User: The target is eukaryotic translation initiation factor 1b, isoform X2.

Target sequence: MSTIQNLQSFGTEDYIHIRIQQRNGRKTLTTVQGIADDYDKKKLVKAFKKKFACNGTVIEHPEYGEVIQLQGDQRKNICQFLLEVGIVKEEQLKVHGF

Starting antibody Fv, each chain numbered sequentially: VH: QVKLVESGGGVVQPGRSLRLSCEASGFTFSDFEMHWVRQAPGKGLEWVAVIRRDGSNKYYADSVKGRFTISRDNSKNTVFMQMDSLRAEDTAVYYCHRGKRYSPSRLDYWGQGTLVTVSS VL: DIQMTQSPSTLSASVGDRVTITCRASQSMFAPPAWYQQKAGKAPKLLIYKTSSLQSGVPSRFSGSGSETDFTLTISSLQPDDVATYYCQQIHLGRATFGQGTKVEIK

Here is the predicted structure of the unmutated complex.
């Protein structure tokens, strides 16, 4: 099975990962992982909730640290926001589940 | 104990080259980004360059882009800066420091610096 | 590009005075600044990160505050040991940007 050898050129610490989660017909959640600790993630979530009209929170993950979780499929909205405010460059984003 | 030691500074004429080194000890060097910051005499701090943990990504200040090259050898716990086409305005004390992606604004360990003087 | 402007450029005050240094970013940021102290002839020393978190070993007379584009470093009671140049620093696109510095002197 050809699996992941075409993706070997990058370490996960160099990317912000945006993922979608959907469970058994439940509402979609979007997670954002890897934003540097220097950024105020509570302030970011507040801005996301206001601009995207969604619920959201910061969760602590045992393996990944602080992860932002938003209600709905916010992948496009998050990418546009992070690029617009200058938190990331496009090459630093990895969007999963498209 | 974290320790960073810069070397390779000196007096050179404009247009010449120097290679700076920063030797690290007291931590797992390959887990950290490394930065160079400089300070011209009587002036403020100017960030110069950063290299990611594995050497894959490098970023430079506009003032040095195209002339300076940052590199690292994780087997020797050393970060380098090749400085080509030196100009008088490159005269400064050059500091290395370590950083992490998760806290890149928390520059908690600095070397003592190495002086580069570019003059006729 | 993000520019960091500190004020004042030089500050003279008496021992025991409360002093405030400001740092203004040219646009709103979600990365709160860090503050560094540099005494003459020495490497910079981290004082404050994430706006208000004191680095280990930093005296409690130092504090930081601010939001959006305006941030402050405060020394509640200036001491002779606080004579130094102070720099704010921000991160933008993985790059550090320093303010131009504020030199603090004793009258």
């Amino acid at each position: 099975m050809s699996t992941i050898q075409n993706l070997q050129s990058f370490g996960t610490e160099d990317y912000i990962h945006i993922r979608i989660q959907q469970r058994n017909g439940r509402k979609t959640l979007t997670t954002v992982q890897g934003i540097a600790d220097d950024y105020d993630k509570k302030k970011l979530v507040k801005a996301f909730k206001k601009k995207f009209a969604c619920n959201g929170t910061v969760i602590e993950h045992p393996e990944y640290g602080e992860v932002i979780q938003l209600q709905g499929d916010q992948r496009k909205n998050i990418c546009q926001f992070l690029l617009e405010v200058g938190i990331v460059k496009e090459e630093q984003l990895k969007v999963h589940g498209f | 104990q974290v320790k960073l030691v810069e070397s390779g500074g000196g007096v050179v004429q404009p247009g010449r080259s120097l290679r700076l080194s920063c030797e690290a000890s007291g931590f797992t060097f390959s887990d950290f980004e490394m930065h160079w910051v400089r300070q011209a005499p009587g002036k403020g701090l100017e960030w110069v360059a950063v290299i990611r943990r594995d050497g894959s990504n490098k970023y430079y200040a506009d003032s040095v882009k195209g002339r300076f090259t940052i590199s690292r050898d994780n087997s020797k716990n050393t970060v380098f800066m090749q400085m080509d086409s030196l100009r008088a305005e490159d005269t400064a004390v050059y500091y290395c420091h370590r950083g992490k992606r998760y806290s890149p604004s928390r520059l908690d360990y600095w070397g003592q610096g190495t002086l580069v003087t570019v003059s006729s | 590009d993000i520019q960091m402007t500190q004020s004042p450029s030089t500050l003279s005050a008496s021992v025991g005075d409360r002093v405030t240094i400001t740092c203004r970013a040219s646009q709103s940021m979600f990365a709160p600044p860090a503050w560094y102290q540099q005494k003459a002839g020495k490497a910079p020393k981290l004082l404050i990160y994430k706006t208000s978190s004191l680095q280990s070993g930093v005296p409690s007379r130092f504090s930081g505050s601010g939001s959006e584009t305006d941030f402050t470093l405060t020394i509640s009671s200036l001491q002779p040991d606080d004579v130094a140049t102070y720099y704010c620093q921000q991160i933008h696109l993985g790059r550090a940007t320093f303010g131009q510095g504020t030199k603090v002197e004793i009258k």

All structures and changes in binding here are predictions, not measurements.

What does light Phe30Asn do in CDR-L1?

Model: It is predicted to be deleterious. A large aromatic side chain gives way to a small polar one, but neither antibody has a reliable pose, so contacts cannot explain the loss. The starting Fv remains the parent sequence.

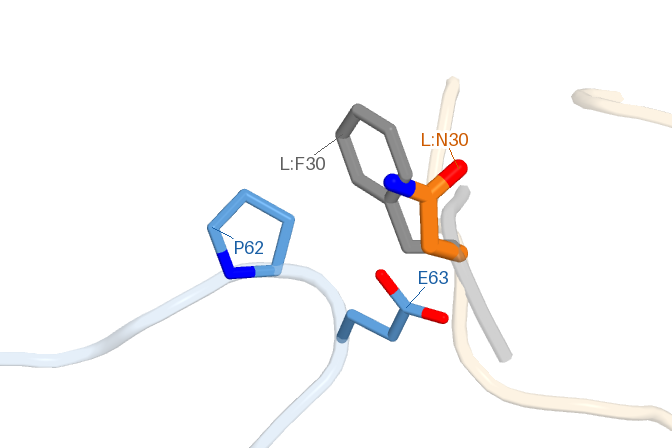
Light Phe30Asn near target Pro62 and Glu63, with the parent overlaid on the mutant's pose, the old side chain gray, the new one orange and target residues blue. Each close-up shows one of several predicted models, with close polar atoms joined by dashes; only those that persist from model to model count as bonds in the text.

User: What about heavy Tyr59Trp/Pro104Ala with light Phe30Leu?

Model: The predicted effect is negative, and the parent sequence stays. With three loops changed and no dependable pose, no single mutation can be blamed.

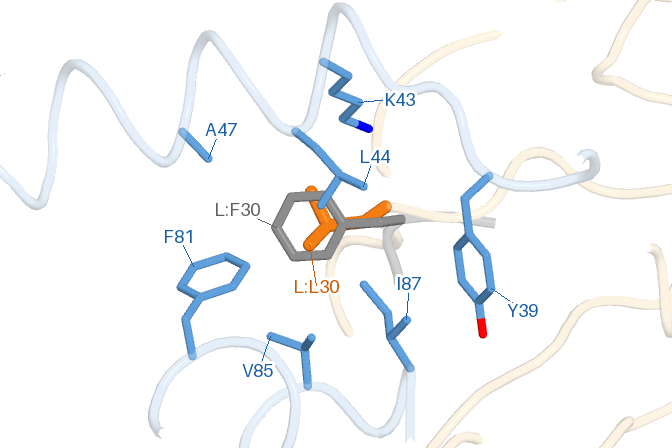
Light Phe30Leu among target Leu44, Phe81, Val85 and Ile87.

User: And light Ala31Ile?

Model: This mutation is predicted to be neutral and is not kept. CDR-L1 seems to tolerate the extra bulk, though the antibody's placement remains uncertain.

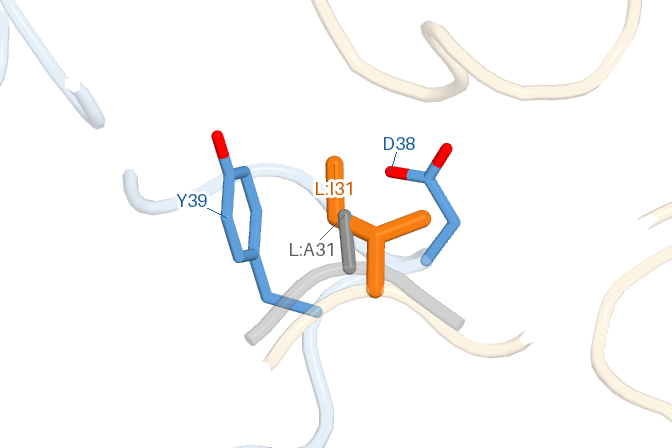
Light Ala31Ile beside target Asp38 and Tyr39.

User: How does heavy Arg101Val/Tyr102Trp with light Phe30Leu fare?

Model: The mutant is predicted to be deleterious and is dropped. CDR-H3 loses a positive charge and gains a larger ring, while CDR-L1 loses a ring. Without a trustworthy pose, the cause stays open.

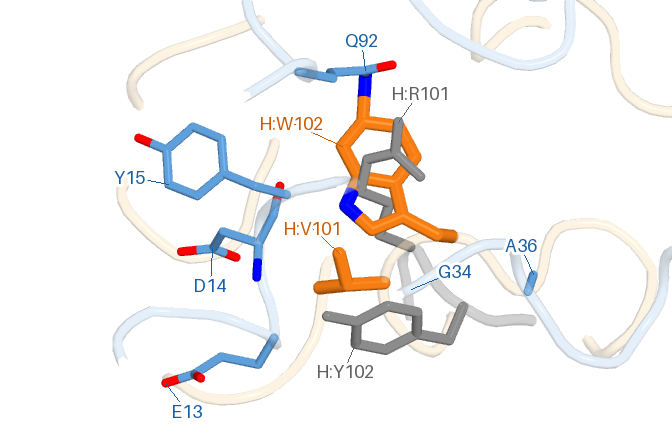
Heavy Arg101Val/Tyr102Trp near target Glu13, Asp14, Gly34 and Ala36, with the parent overlaid.

User: What happens with light Leu93Val in CDR-L3?

Model: The predicted effect is neutral, so leucine stays. Shortening this hydrophobic side chain leaves the binding mode unresolved.

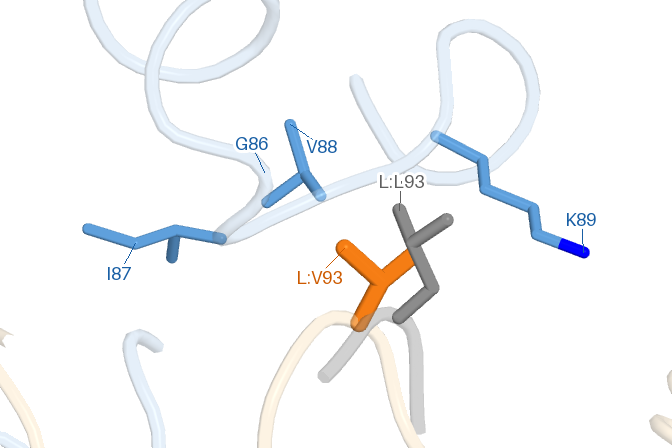
Light Leu93Val beside target Gly86, Ile87, Val88 and Lys89.

User: And light Pro32Tyr?

Model: It is predicted to be strongly beneficial, and this mutant becomes the parent sequence. A well-defined pose now appears, in which light Tyr32 lies against the target loop of Asp38, Tyr39 and Asp40 and forms a backbone-to-backbone hydrogen bond with Asp38. Proline lacks an amide hydrogen and restricts the backbone, so replacing it plausibly lets CDR-L1 pair with this loop, while the ring adds contact surface.

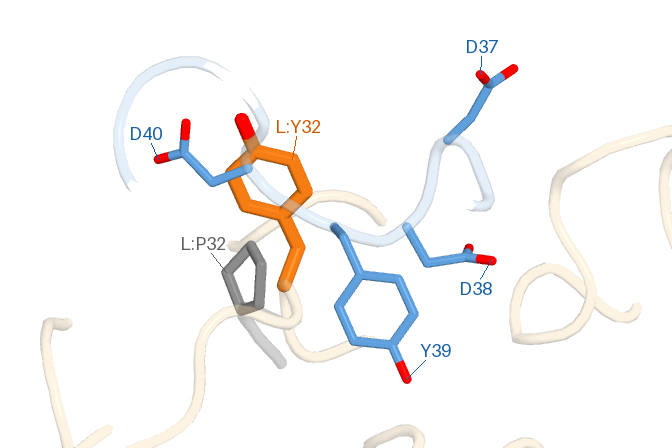
Light Pro32Tyr with target Asp37, Asp38, Tyr39 and Asp40.

User: What does heavy Arg52Lys/Arg53Asn/Pro104Leu do?

Model: The combination is predicted to be neutral and is not carried forward. Heavy position 52 moves from target Asp14 to Phe10, heavy 53 loses its salt bridge to target Glu13, and heavy 104 trades contact with target Ala36 for a backbone hydrogen bond to Asp38. As the pose shifts, heavy Arg101 gains a salt bridge to target Asp14, while heavy Tyr59 and light Ile91 lose contacts. Gains and losses appear to cancel.

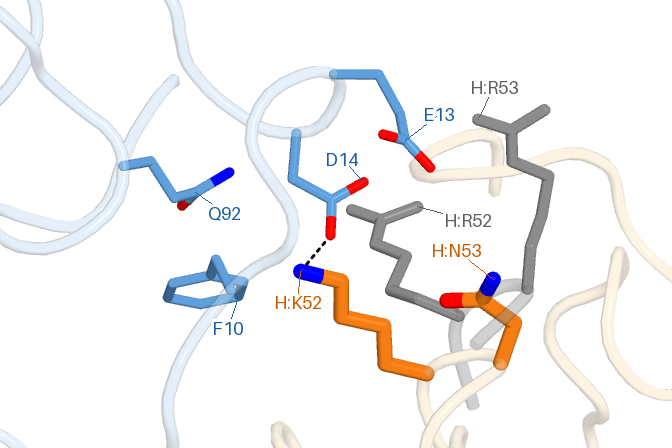
Heavy Arg52Lys/Arg53Asn near target Phe10, Glu13, Asp14 and Gln92.

User: How about heavy Ser105Asn with light Phe30Lys/Gly94Ser?

Model: The predicted effect is strongly negative, and the pose becomes unreliable. In the parent sequence, which stays, light Phe30 sits in a largely hydrophobic pocket of target Lys43, Leu44, Ala47, Phe81, Val85 and Ile87. A charged lysine probably suits it poorly. However, heavy Ser105, which hydrogen-bonds to target Asp38, also changes, as does light Gly94, which has no lasting contact.

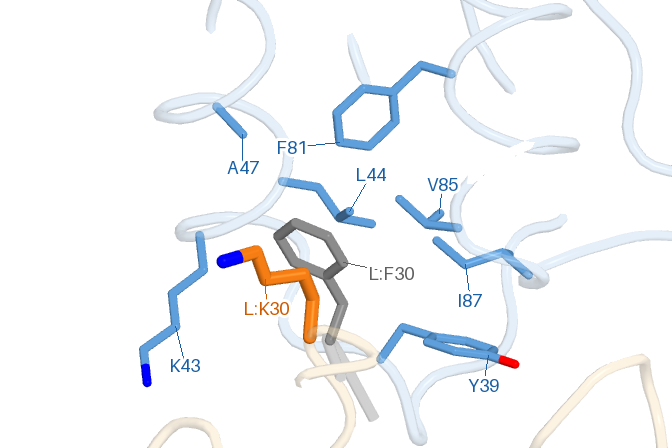
Light Phe30Lys among target Lys43, Leu44, Phe81 and Val85.

User: And heavy Ser56Trp/Tyr102Met with light Phe30Ile?

Model: This mutant is predicted to be strongly deleterious and is discarded, with no clear pose. Isoleucine may fill the pocket less well than the flat ring of light Phe30. The other mutations could contribute, since heavy Ser56 grazes target Phe10 and Gly11, where tryptophan might crowd, and heavy Tyr102 pairs its backbone with that of target Asp37.

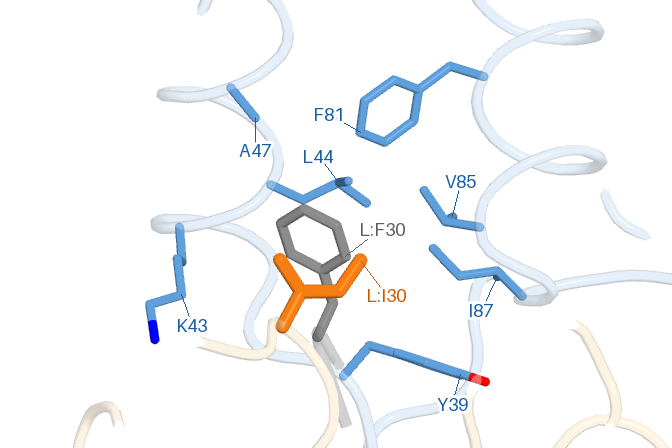
Light Phe30Ile among target Leu44, Ala47, Phe81 and Ile87.

User: What about heavy Ser56Thr alone?

Model: It is predicted to be neutral, so serine stays. Threonine loses the glancing contact with target Phe10 and Gly11, suggesting a peripheral position. Heavy Tyr59 also loses its hydrogen bond to target Gln92, and light Ile91 its contact with target Asp38, at no evident cost.

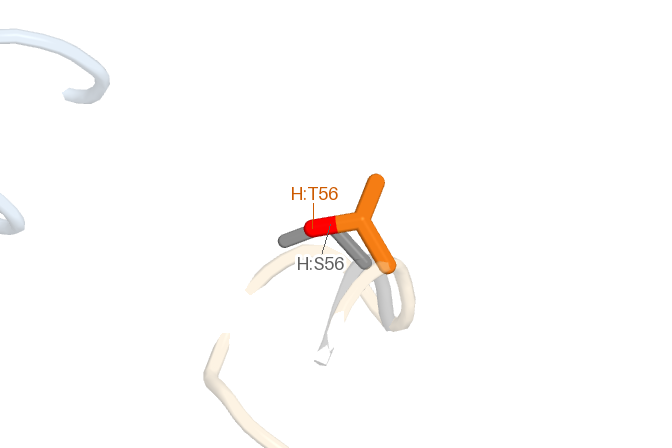
Heavy Ser56Thr with the parent overlaid and no target residue near enough to draw.

User: What comes of heavy Arg101Ala/Ser103Gln with light Phe30Leu?

Model: A strongly negative effect is predicted, and the parent sequence is unchanged. Beforehand, heavy Arg101 only brushes target Glu13, heavy Ser103 hydrogen-bonds to target Asp38, and light Phe30 fills its pocket. Afterwards, the antibody cannot be placed reliably. Losing the ring or the serine's bond could each matter.

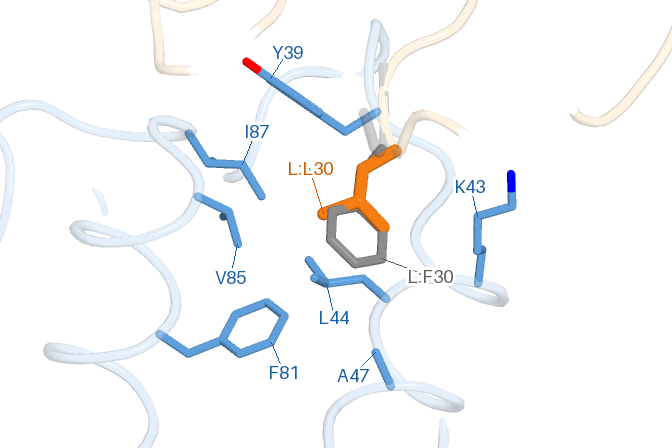
Light Phe30Leu with target Tyr39, Leu44, Phe81 and Val85.

User: And heavy Tyr59Pro with light Phe30Ile/Gly94Thr?

Model: Together they are predicted to be strongly deleterious, and none is kept. The defined pose disappears. Besides the loss of the light Phe30 ring, proline removes the heavy Tyr59 side chain that touches and hydrogen-bonds to target Gln92, and may distort CDR-H2. Light Gly94 has no stable contact, but replacing it could constrain its loop.

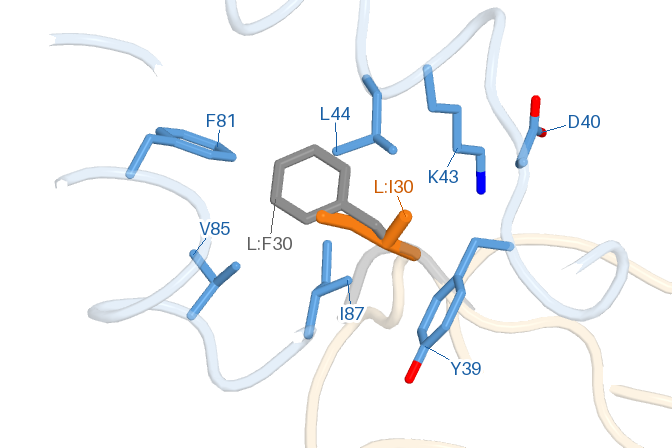
Light Phe30Ile with target Asp40, Lys43, Leu44 and Phe81.

User: What does heavy Ser105Gly do?

Model: The predicted effect is positive, and glycine enters the parent sequence. The serine's side-chain hydrogen bond and packing with target Asp38 go, but the backbone bond remains, and the backbone of heavy Arg106 adds another to the same aspartate. Light Lys50 gains contact with target Asp37, while light Glu68 loses a salt bridge to target Lys43. Glycine's small size and flexibility may let CDR-H3 settle better around target Asp38.

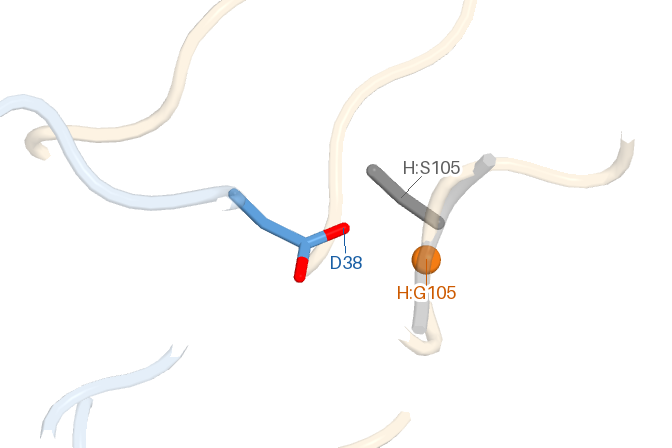
Heavy Ser105Gly beside target Asp38.

User: How about heavy Gly99Lys with light Met29Ile/Ile91Phe?

Model: This mutant is predicted to be beneficial and becomes the parent sequence. Heavy Lys99 forms a salt bridge with target Asp38, where glycine had no persistent contact. Light Ile29 rests against target Ile87, which methionine only skimmed, and light Phe91 keeps contact with target Asp38 but not Tyr39.

The pose also shifts. Heavy Tyr59 gains hydrogen bonds to target Ser9 and Asp14, and heavy Arg101 one to target Glu13, while losses include the backbone bond between heavy Tyr102 and target Asp37. Matching the acidic loop with a positive charge is an attractive explanation, but no mutant isolates it.

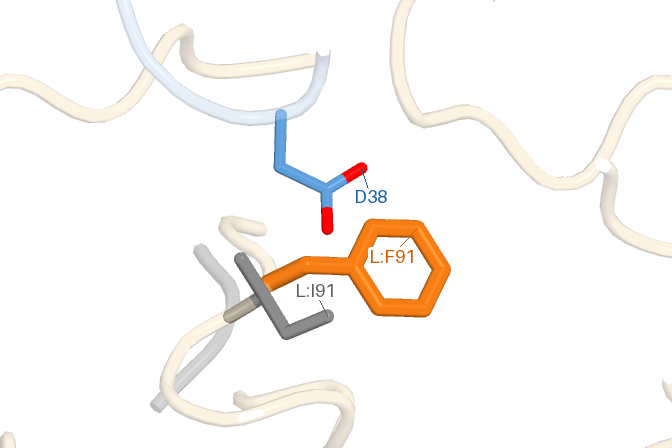
Light Ile91Phe beside target Asp38, with the parent overlaid.

User: And heavy Asn57Ile?

Model: Its predicted effect is neutral, and asparagine stays. A hydrogen bond to the backbone of target Gly11 gives way to a faint contact with Asp14, suggesting that this bond is dispensable.

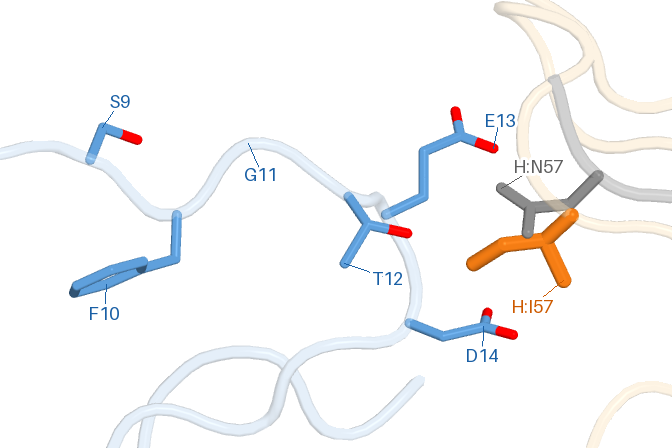
Heavy Asn57Ile along the target stretch from Ser9 to Asp14.

User: What about heavy Tyr102Val/Gly105Phe with light His92Ser?

Model: The set is predicted to be strongly deleterious and is dropped. Heavy Val102 still touches target Gly34 but no longer reaches Tyr64 or Gly65. Heavy Phe105 finds no steady partner where glycine lay close to target Asp37 and Asp38, and light Ser92 loses the histidine's hydrogen bond to the backbone of target Gly86. Some packing appears elsewhere, but heavy Tyr59 loses its bonds to target Ser9 and Asp14. Bulk at heavy 105 may reshape the loop, though the causes cannot be separated.

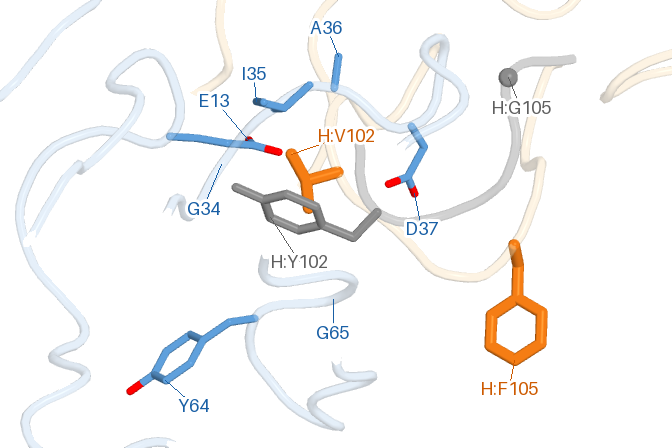
Heavy Tyr102Val/Gly105Phe near target Gly34, Asp37, Tyr64 and Gly65.

User: What does heavy Tyr102Lys do by itself?

Model: It is predicted to be neutral, so tyrosine remains. Ring packing against target Gly34, Tyr64 and Gly65 is replaced by marginal contact with Asp37 and Glu63. Heavy Gly105 regains a backbone bond to target Asp38, while some other heavy-chain contacts lapse. The ring seems inessential, so its loss alone probably does not explain the previous mutant.

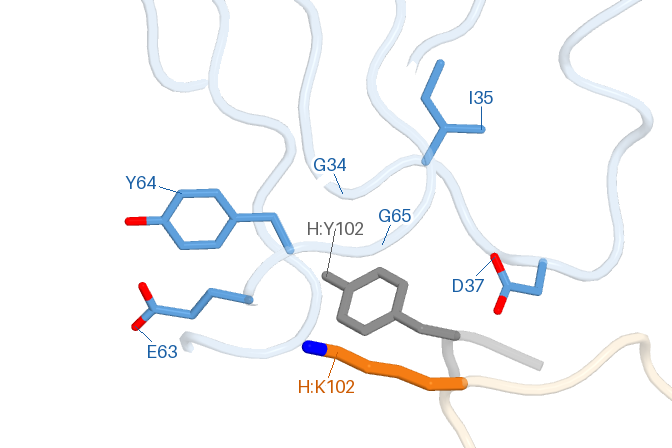
Heavy Tyr102Lys near target Gly34, Asp37, Glu63 and Tyr64.

User: And heavy Lys99Arg with light Ile29Met/Leu93Gln?

Model: The predicted effect is negative, and the parent sequence stands. Heavy Arg99 preserves the salt bridge to target Asp38. Light Met29 moves from target Ile87 to Val85 and Gly86, while light Gln93 gives up the leucine's packing with target Ile87 and Val88 to touch and hydrogen-bond to Gly86. Light Phe30 also loses contact with target Val85. The new polar bonds may not repay the lost hydrophobic contact, although no one mutation is singled out.

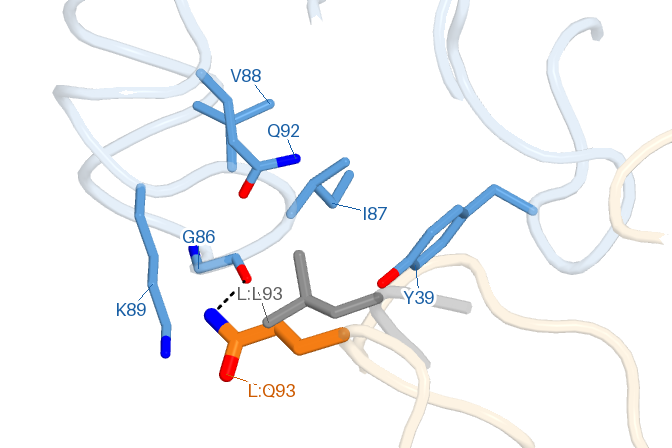
Light Leu93Gln with target Tyr39, Gly86, Ile87 and Val88.

User: Which design is best overall?

Model: The one carrying heavy Gly99Lys/Ser105Gly and light Met29Ile/Pro32Tyr/Ile91Phe. Its predicted binding is far better than that of the starting Fv, and its modelled interface is confident.

Final sequence: VH: QVKLVESGGGVVQPGRSLRLSCEASGFTFSDFEMHWVRQAPGKGLEWVAVIRRDGSNKYYADSVKGRFTISRDNSKNTVFMQMDSLRAEDTAVYYCHRKKRYSPGRLDYWGQGTLVTVSS VL: DIQMTQSPSTLSASVGDRVTITCRASQSIFAYPAWYQQKAGKAPKLLIYKTSSLQSGVPSRFSGSGSETDFTLTISSLQPDDVATYYCQQFHLGRATFGQGTKVEIK

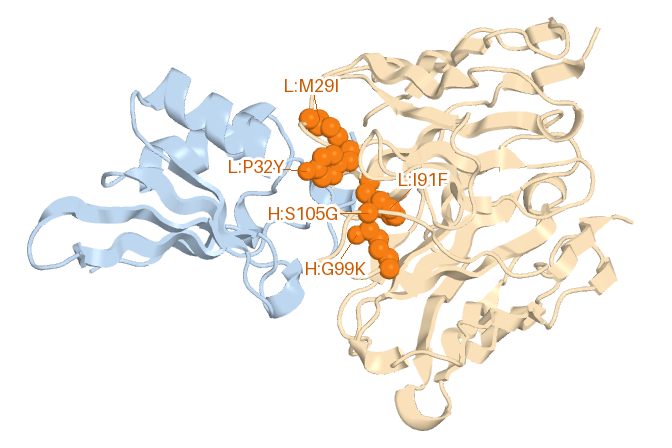
The whole final complex, with the target pale blue, the antibody pale orange and side chains that differ from the start as orange spheres.

User: What does this target want from a binder?

Model: The predictions favor a close fit around the acidic target loop from Asp37 to Asp40. The clearest evidence supports tyrosine at light 32, offering a ring and a backbone free to pair, and glycine at heavy 105. A positive side chain at heavy 99 and phenylalanine at light 91 also meet target Asp38, though their benefit is seen only within a group.

They also favor covering the neighboring hydrophobic surface, with aromatic light Phe30 against target Leu44, Ala47, Phe81 and Val85, and aliphatic light Ile29 and Leu93 against target Ile87. Elsewhere, heavy Arg52, Arg53 and Arg101 pair with target Glu13 and Asp14, and heavy Tyr59 and light His92 add hydrogen bonds, but none is tested alone. Heavy 56, 57 and 102 each tolerate a substitution.

The predictions argue against proline at light 32 and against replacing light Phe30, since every mutant lacking that ring fares worse, although only asparagine is tested alone. With less certainty, they also disfavor bulk at heavy 105 and a polar side chain at light 93.